# Reading the interface of a FabZ minibinder

The target is FabZ, the 3-hydroxyacyl-[acyl-carrier-protein] dehydratase of Enterococcus faecalis.

Target sequence: MKKVMTATEIMEMIPNRYPICYIDYVDEIIPNEKIIATKNVTINEEFFQGHFPGNPTMPGVLIIEALAQVGSILILKMDQFEGETAYIGGINKAKFRQKVVPGDVLKLHFEIVKLRDFVGIGKATAYVEDKKVCECELTFIVGR

Starting binder sequence: GRIERILRQAERLSAQTEAGTPDLDLFLEWVYDVLEADTEESDAIWDEYFPKVGAAAREKLAQ

Folding the sequences together gives this model.
């Protein structure tokens, strides 16, 4: 299956780097509307050192961080926002439905629900094997 | 009601902006409430207050 964006291309779009760079590739992008991307959750993730020794579980807040990074790609590909930064101003209606562990493959969905001037709301959902593991609404602000 | 709260938030943000800089927590709360409400009344409040308050909030975030 052809990837829409590689990790190298993603690094050209957003400033995130190791150890907080959570997107391996983009699967699909519909400009100004939605994006689907993939993160392979491996045993070598930096955050498993502390969360938790002997029981590796991806922190729910880092799943939201991954969703925010995916959203940033979609937002910053918009012509009016190229070269800027997308900030998360709020997280609403967050639900963590299933633990994410080494070996899981996260499918990260972000969809712009409202966009007005330089602010908006995105619906973010993460899946493992087609089951929702995390969902929330992200309020975003685009600026320099 | 909801519209009255959104208007009061906008008025507070406007006063804060006149005095210096808006409270970012209040601004973000207001943005969410306005966009969630999505009515003609909330749109009118947005159109009146956002140009000045939004610019000030955006500048504060850049710092």
């Amino acid at each position: 299956m052809k990837k829409v964006m590689t990790a190298t291309e993603i690094m050209e779009m957003i400033p995130n780097r190791y150890p907080i760079c959570y997107i391996d590739y983009v699967d699909e992008i519909i400009p100004n509307e939605k994006i689907i991307a993939t993160k392979n959750v491996t045993i070598n993730e930096e955050f498993f050192q502390g969360h938790f020794p002997g029981n590796p579980t991806m922190p729910g807040v880092l799943i939201i961080e991954a969703l925010a990074q995916v959203g940033s790609i979609l937002i910053l590909k918009m012509d009016q926002f190229e070269g800027e930064t997308a900030y998360i101003g709020g997280i609403n209606k967050a639900k963590f439905r299933q633990k994410v562990v080494p070996g899981d493959v996260l499918k990260l969905h972000f969809e712009i629900v409202k966009l007005r001037d330089f602010v908006g709301i995105g619906k973010a959902t993460a899946y493992v094997e087609d089951k929702k593991v995390c969902e929330c609404e992200l309020t975003f602000i685009v600026g320099r | 009601g909801r519209i009255e709260r959104i208007l009061r938030q906008a008025e507070r943000l406007s006063a804060q902006t006149e005095a210096g800089t808006p409270d970012l927590d209040l601004f973000l709360e207001w943005v969410y409430d306005v966009l969630e409400a999505d009515t003609e009344e909330s749109d009118a409040i947005w159109d009146e207050y956002f140009p000045k308050v939004g610019a000030a909030a955006r500048e504060k975030l850049a710092q």

All structures and effects on binding described here come from a predictive model, and none is measured in a laboratory.

## The second and third helices

What happens when the binder takes aspartate 38 to proline and arginine 58 to isoleucine? Asp38 forms a salt bridge with target Lys114. Arg58 pairs with target Glu84, touches Phe118 and Gly143, and hydrogen-bonds to the Val142 backbone.

Prediction: The calculation disfavors this variant, so the start remains the incumbent, the best design so far. Ile58 keeps nonpolar contacts, but both salt bridges and the hydrogen bond vanish, a plausible cost.

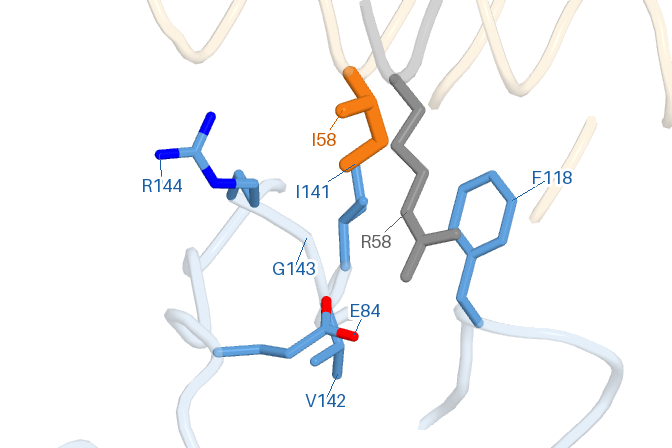
Arginine 58 to isoleucine, with the old side chain gray, the new orange, and target residues including Glu84 and Phe118 blue. Throughout, dashed lines are the polar contacts of just the one model drawn; some don't hold up in repeat predictions, and the text doesn't count them.

How does leucine 28 to phenylalanine fare, where the leucine rests on target Gly89 and Ile141?

Prediction: It is computed to be favorable and becomes the incumbent. Phe28 keeps the same partners, and its ring probably better fills the space over glycine, which has no side chain.

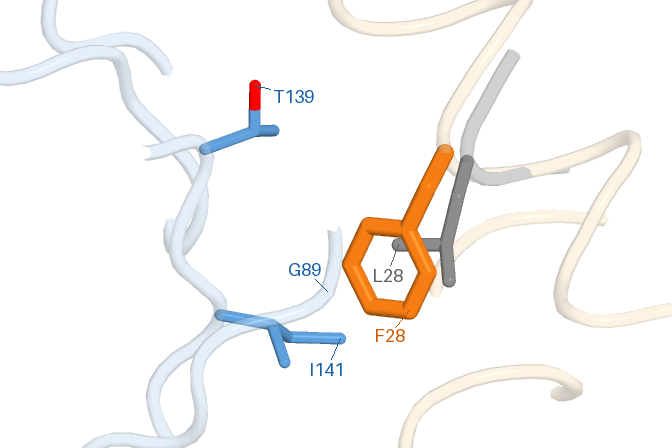
Leucine 28 to phenylalanine, beside target Gly89, Thr139 and Ile141.

What about arginine 58 to methionine? In this incumbent, Arg58 touches target Phe118 and Gly143 without bridging to Glu84.

Prediction: The variant is less likely to bind, by the model. Met58 reaches target Tyr87 and Ile141 but leaves Phe118, suggesting that nonpolar contact alone cannot replace arginine.

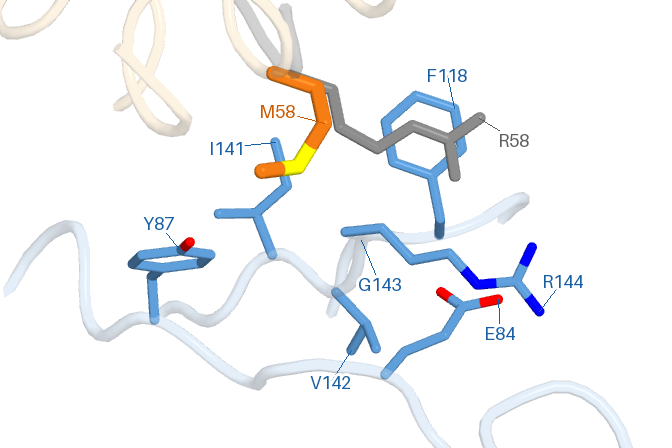
Arginine 58 to methionine, near target Tyr87, Phe118 and Ile141.

## Around target Lys114 to Ile121

What follows from valine 31 to glutamate, tryptophan 46 to phenylalanine and phenylalanine 50 to tyrosine? All three original residues touch target Val119, and Trp46 hydrogen-bonds to target Asp117.

Prediction: The set is strongly disfavored by the calculation. Glu31 and Tyr50 gain hydrogen bonds to the target, while Phe46 loses the tryptophan's. Burying a carboxylate against Val119 may be costly, though no mutation is isolated.

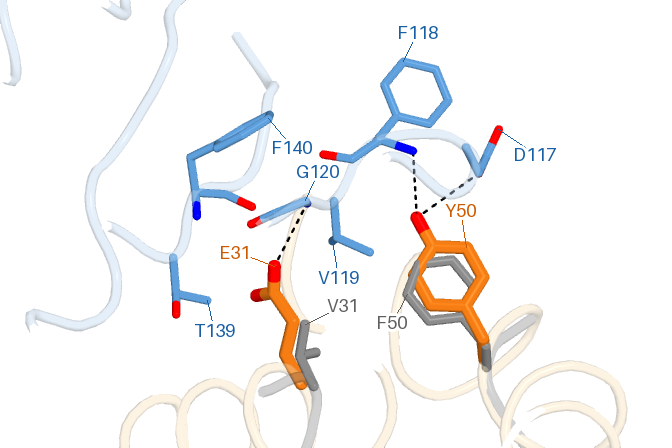
Phenylalanine 50 to tyrosine and valine 31 to glutamate, around target Asp117, Val119 and Gly120.

How do phenylalanine 28 to histidine and leucine 35 to alanine compare? Phe28 covers target Gly89 and Ile141, while Leu35 nestles among target Lys114, Arg116, Gly120 and Ile121.

Prediction: Together they are predicted to be very harmful. His28 keeps its neighbors but is more polar, and Ala35 falls short of Arg116 and Gly120. Both changes probably reduce hydrophobic burial.

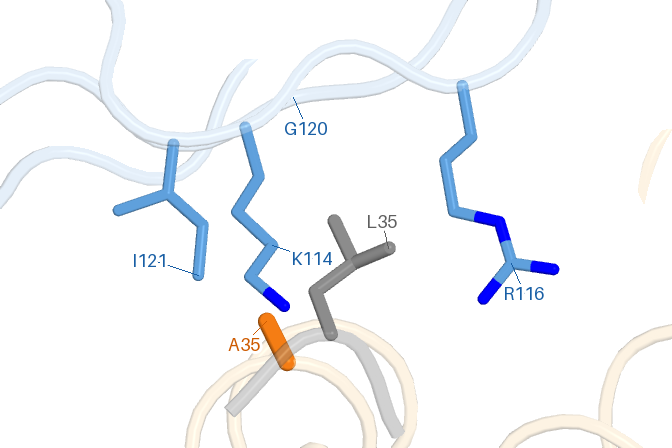
Leucine 35 to alanine, among target Lys114, Arg116, Gly120 and Ile121.

What comes of glutamate 36 to lysine, aspartate 43 to asparagine and leucine 61 to valine? Glu36 lies near target Glu137, Asp43 pairs with target Arg116, and Leu61 touches target Ile141.

Prediction: The calculation favors this variant, and all three mutations carry forward. Lys36 bridges to Glu137 and touches target Ile121, Asn43 hydrogen-bonds to Arg116, and Val61 adds target Tyr87. Turning repulsion into attraction may contribute, despite the nearby positive charge of target Lys93.

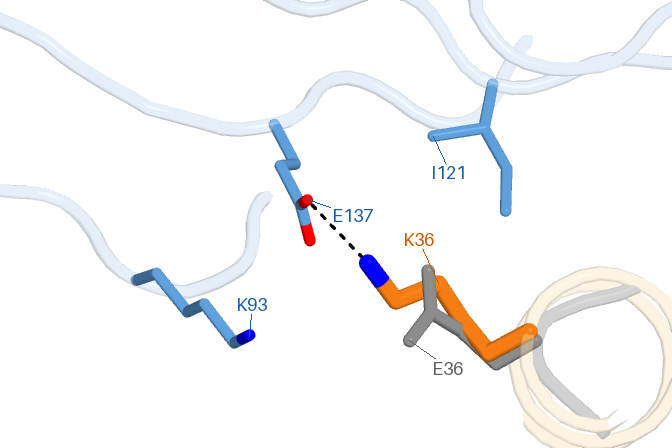
Glutamate 36 to lysine, with target Lys93, Ile121 and Glu137.

Does glutamate 40 to proline matter, at a third-helix position with no lasting target contact?

Prediction: It is predicted to be harmless but no improvement, so the incumbent stays. Pro40 also stays clear of the target, and is probably tolerated because it sits at the helix's beginning.

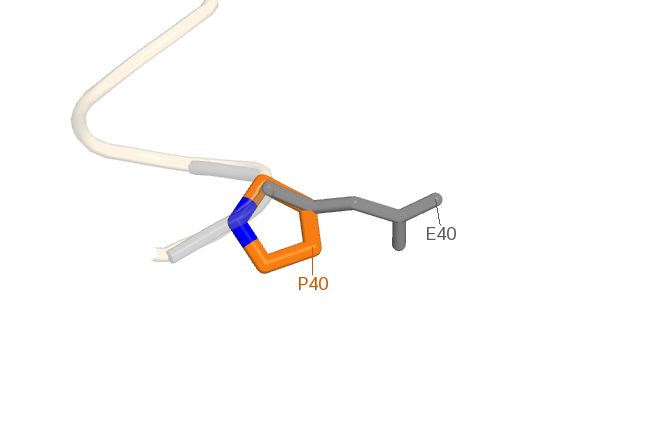
Glutamate 40 to proline, with no target residue close enough to draw.

## Across the target's strands

What is the effect of tyrosine 32 to alanine with phenylalanine 50 to valine? Tyr32 lies on target Asn92 and Ile121 and hydrogen-bonds to Glu137. Phe50 covers target Asp117, Phe118 and Val119.

Prediction: By the model, binding is much less likely. Ala32 only grazes Ile121 and Val50 only brushes Asp117, so the small side chains seem to leave both patches underfilled.

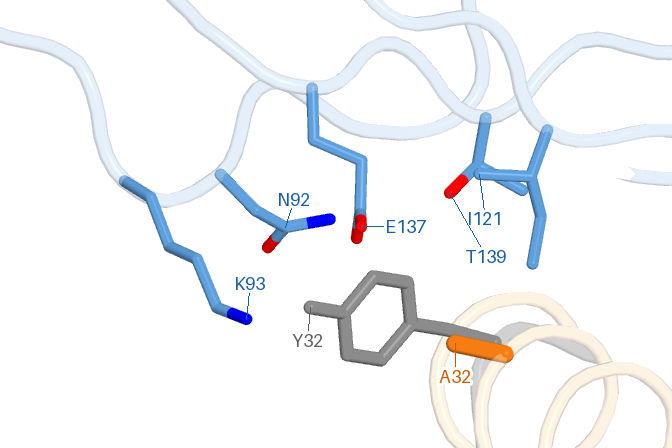
Tyrosine 32 to alanine, facing target Asn92, Ile121 and Glu137.

And phenylalanine 28 to histidine with leucine 35 to aspartate, replacing the residues on target Ile141 and Ile121, respectively?

Prediction: This pair is computed to be highly unfavorable. His28 retains its contacts, while Asp35 touches target Lys114 and Ile121 without forming a salt bridge. Polarity appears to suit one or both sites poorly.

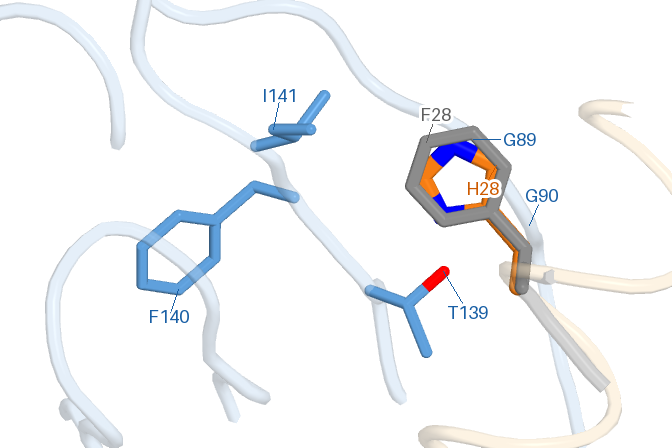
Phenylalanine 28 to histidine, over target Gly89 and Ile141.

Where do phenylalanine 28 to threonine and valine 61 to methionine lead? Both original residues touch target Ile141.

Prediction: The calculation disfavors them. Met61 keeps the valine's partners, whereas Thr28 trades Ile141 for target Thr139. Losing the ring's coverage is a reasonable suspect.

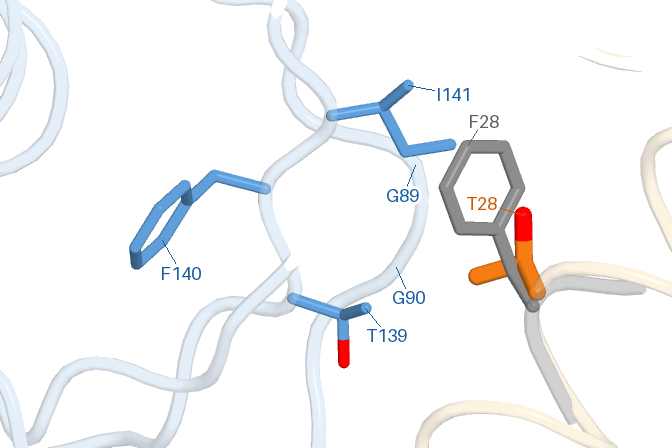
Phenylalanine 28 to threonine, near target Gly89, Thr139 and Ile141.

What of leucine 35 to glutamine and tryptophan 46 to glutamate? Leu35 and Trp46 both lean against target Arg116, with Trp46 also on target Val119.

Prediction: The variant is far less likely to bind, and the model cannot place it reliably. New contacts are therefore unknown, though losing two hydrophobic side chains could explain the result.

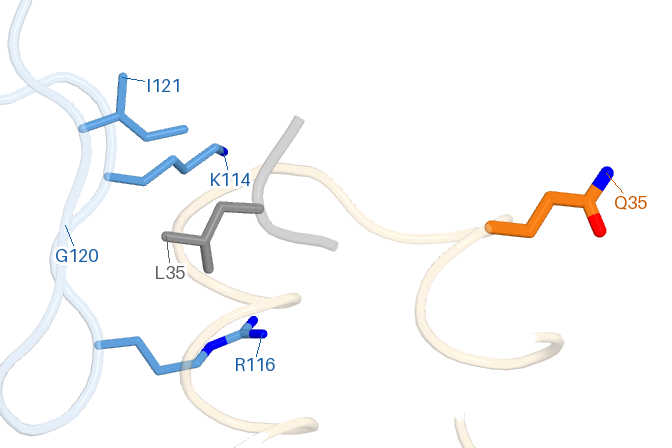
Leucine 35 to glutamine, overlaid on the incumbent's pose near target Lys114, Arg116 and Ile121.

How do arginine 58 to tryptophan and valine 61 to isoleucine perform? Arg58 currently engages target Glu84 and the Val142 backbone, while Val61 touches target Tyr87 and Ile141.

Prediction: They are predicted to be harmful. Ile61 keeps the same partners, and Trp58 spreads across target Tyr87 and Ile141 through Arg144. That surface apparently fails to repay the lost polar bonds.

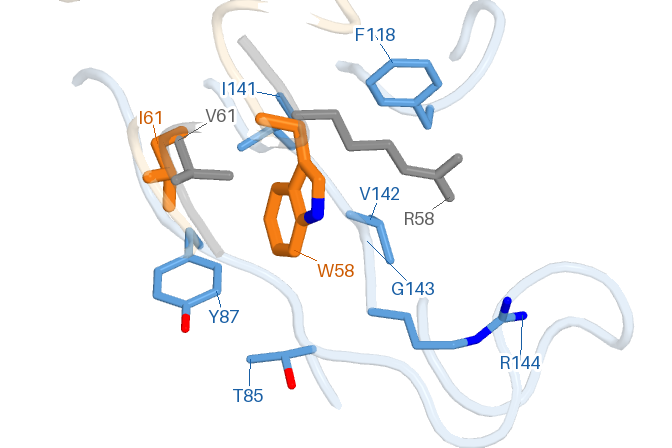
Arginine 58 to tryptophan and valine 61 to isoleucine, near target Tyr87, Ile141 and Arg144.

What results from tyrosine 32 to leucine and phenylalanine 50 to aspartate, where the rings cover target Ile121 and Val119, respectively?

Prediction: The combination is computed to be very unfavorable, with no dependable placement on the target. Leucine lacks tyrosine's hydroxyl, and Asp50 might repel target Asp117.

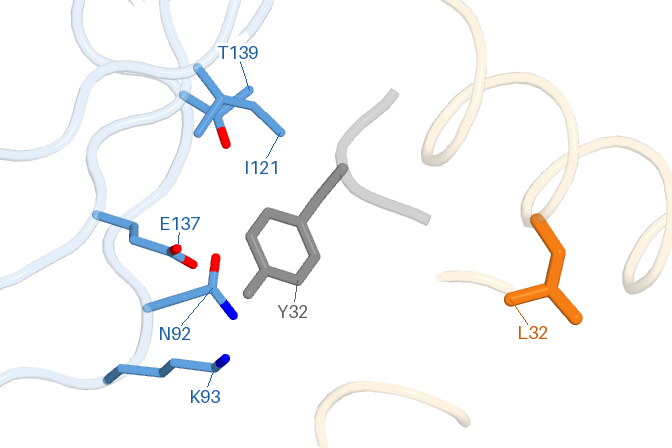
Tyrosine 32 to leucine, overlaid on the incumbent's pose near target Asn92, Ile121 and Glu137.

## The second helix and adjoining loop

What do aspartate 25 to serine and valine 34 to alanine do? Asp25 has no persistent target partner, and Val34 only brushes target Arg116.

Prediction: The pair is predicted to be helpful and joins the incumbent. Neither new residue holds a target contact. Binder Asp47 replaces binder Asp38 in a salt bridge to Arg116, but the contacts do not clearly explain the gain.

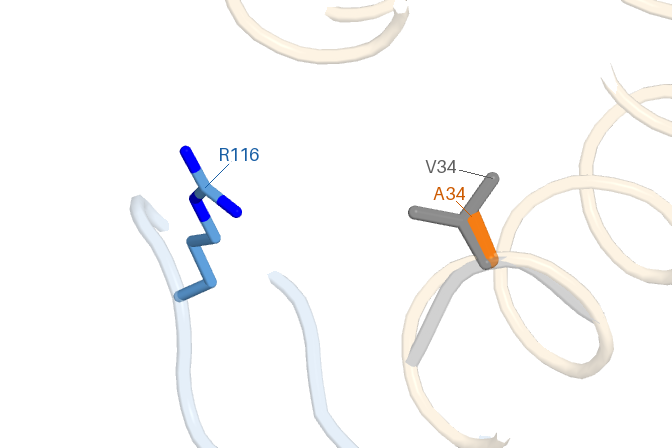
Valine 34 to alanine, beside target Arg116.

How does the binder respond to phenylalanine 28 to methionine with arginine 58 to threonine? Phe28 sits on target Gly89 and Ile141, and Arg58 pairs with target Glu84.

Prediction: The calculation strongly disfavors the variant and finds no trustworthy arrangement. Removing both the ring and the long charged side chain may loosen two anchors at once.

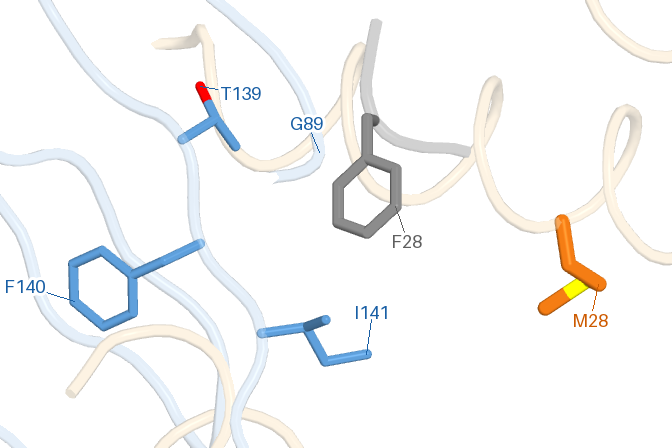
Phenylalanine 28 to methionine, overlaid on the incumbent's pose near target Gly89 and Ile141.

What happens with phenylalanine 28 to glutamate, leucine 35 to isoleucine and lysine 36 to methionine? The original residues contact target Ile141, Gly120 and Glu137, respectively, among others.

Prediction: Binding becomes much less likely, by the model. All three of those contacts disappear. Glu28 hydrogen-bonds to target Asn92 and Thr139, which presumably cannot offset the losses.

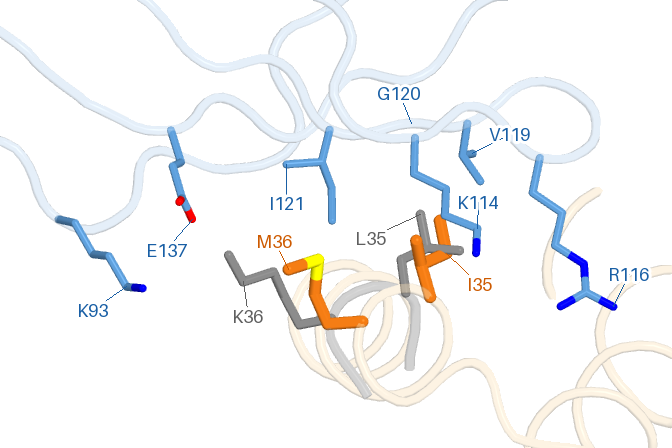
Leucine 35 to isoleucine and lysine 36 to methionine, near target Gly120, Ile121 and Glu137.

What does aspartate 38 to threonine do alone, in the loop where Asp38 pairs with target Lys114?

Prediction: It is computed to be strongly unfavorable. Thr38 makes no lasting target contact, suggesting that the salt bridge matters, although aspartate may also shape the loop.

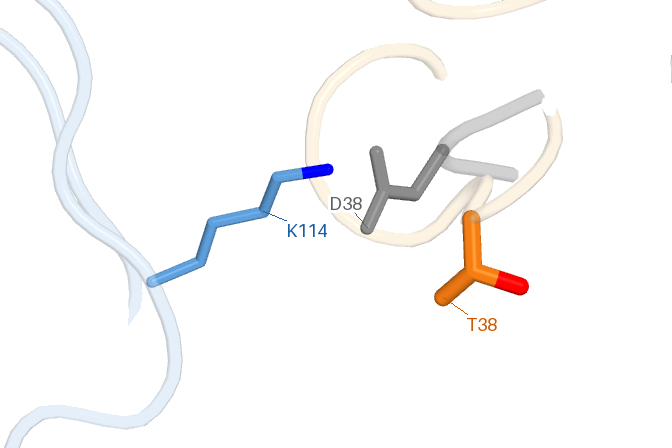
Aspartate 38 to threonine, beside target Lys114.

## The whole interface

The best design combines leucine 28 to phenylalanine, glutamate 36 to lysine, aspartate 43 to asparagine, leucine 61 to valine, aspartate 25 to serine and valine 34 to alanine. By the model, it is far more likely to bind than the start, and its interface is confidently predicted.

Final binder sequence: GRIERILRQAERLSAQTEAGTPDLSLFFEWVYDALKADTEESNAIWDEYFPKVGAAAREKVAQ

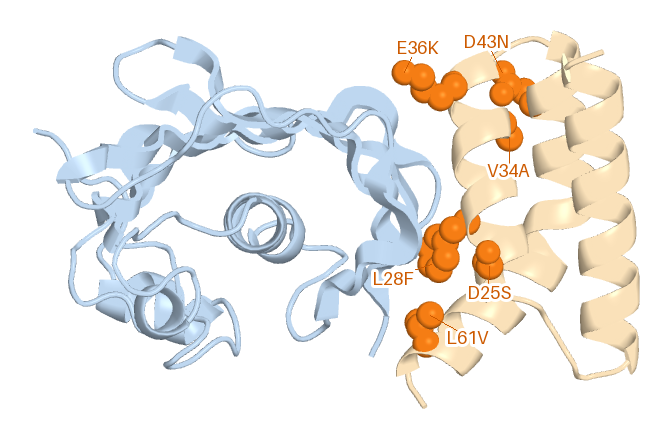
The final complex, with the target pale blue, the binder pale orange, and side chains that differ from the start as orange spheres.

The predictions favor a hydrophobic center: binder Phe28 over target Gly89 and Ile141, binder Tyr32 and Leu35 against target Ile121, and binder Val31, Trp46 and Phe50 around target Val119. At the edges they favor complementary charges, with binder Asp38, Lys36 and Arg58 facing target Lys114, Glu137 and Glu84, respectively.

Single mutations support Phe28, Asp38 and Arg58, while the other preferences are inferred from combinations. The calculations argue against shrinking the central side chains, making them polar or charged, removing the loop's aspartate, or exchanging Arg58 for a hydrophobic residue.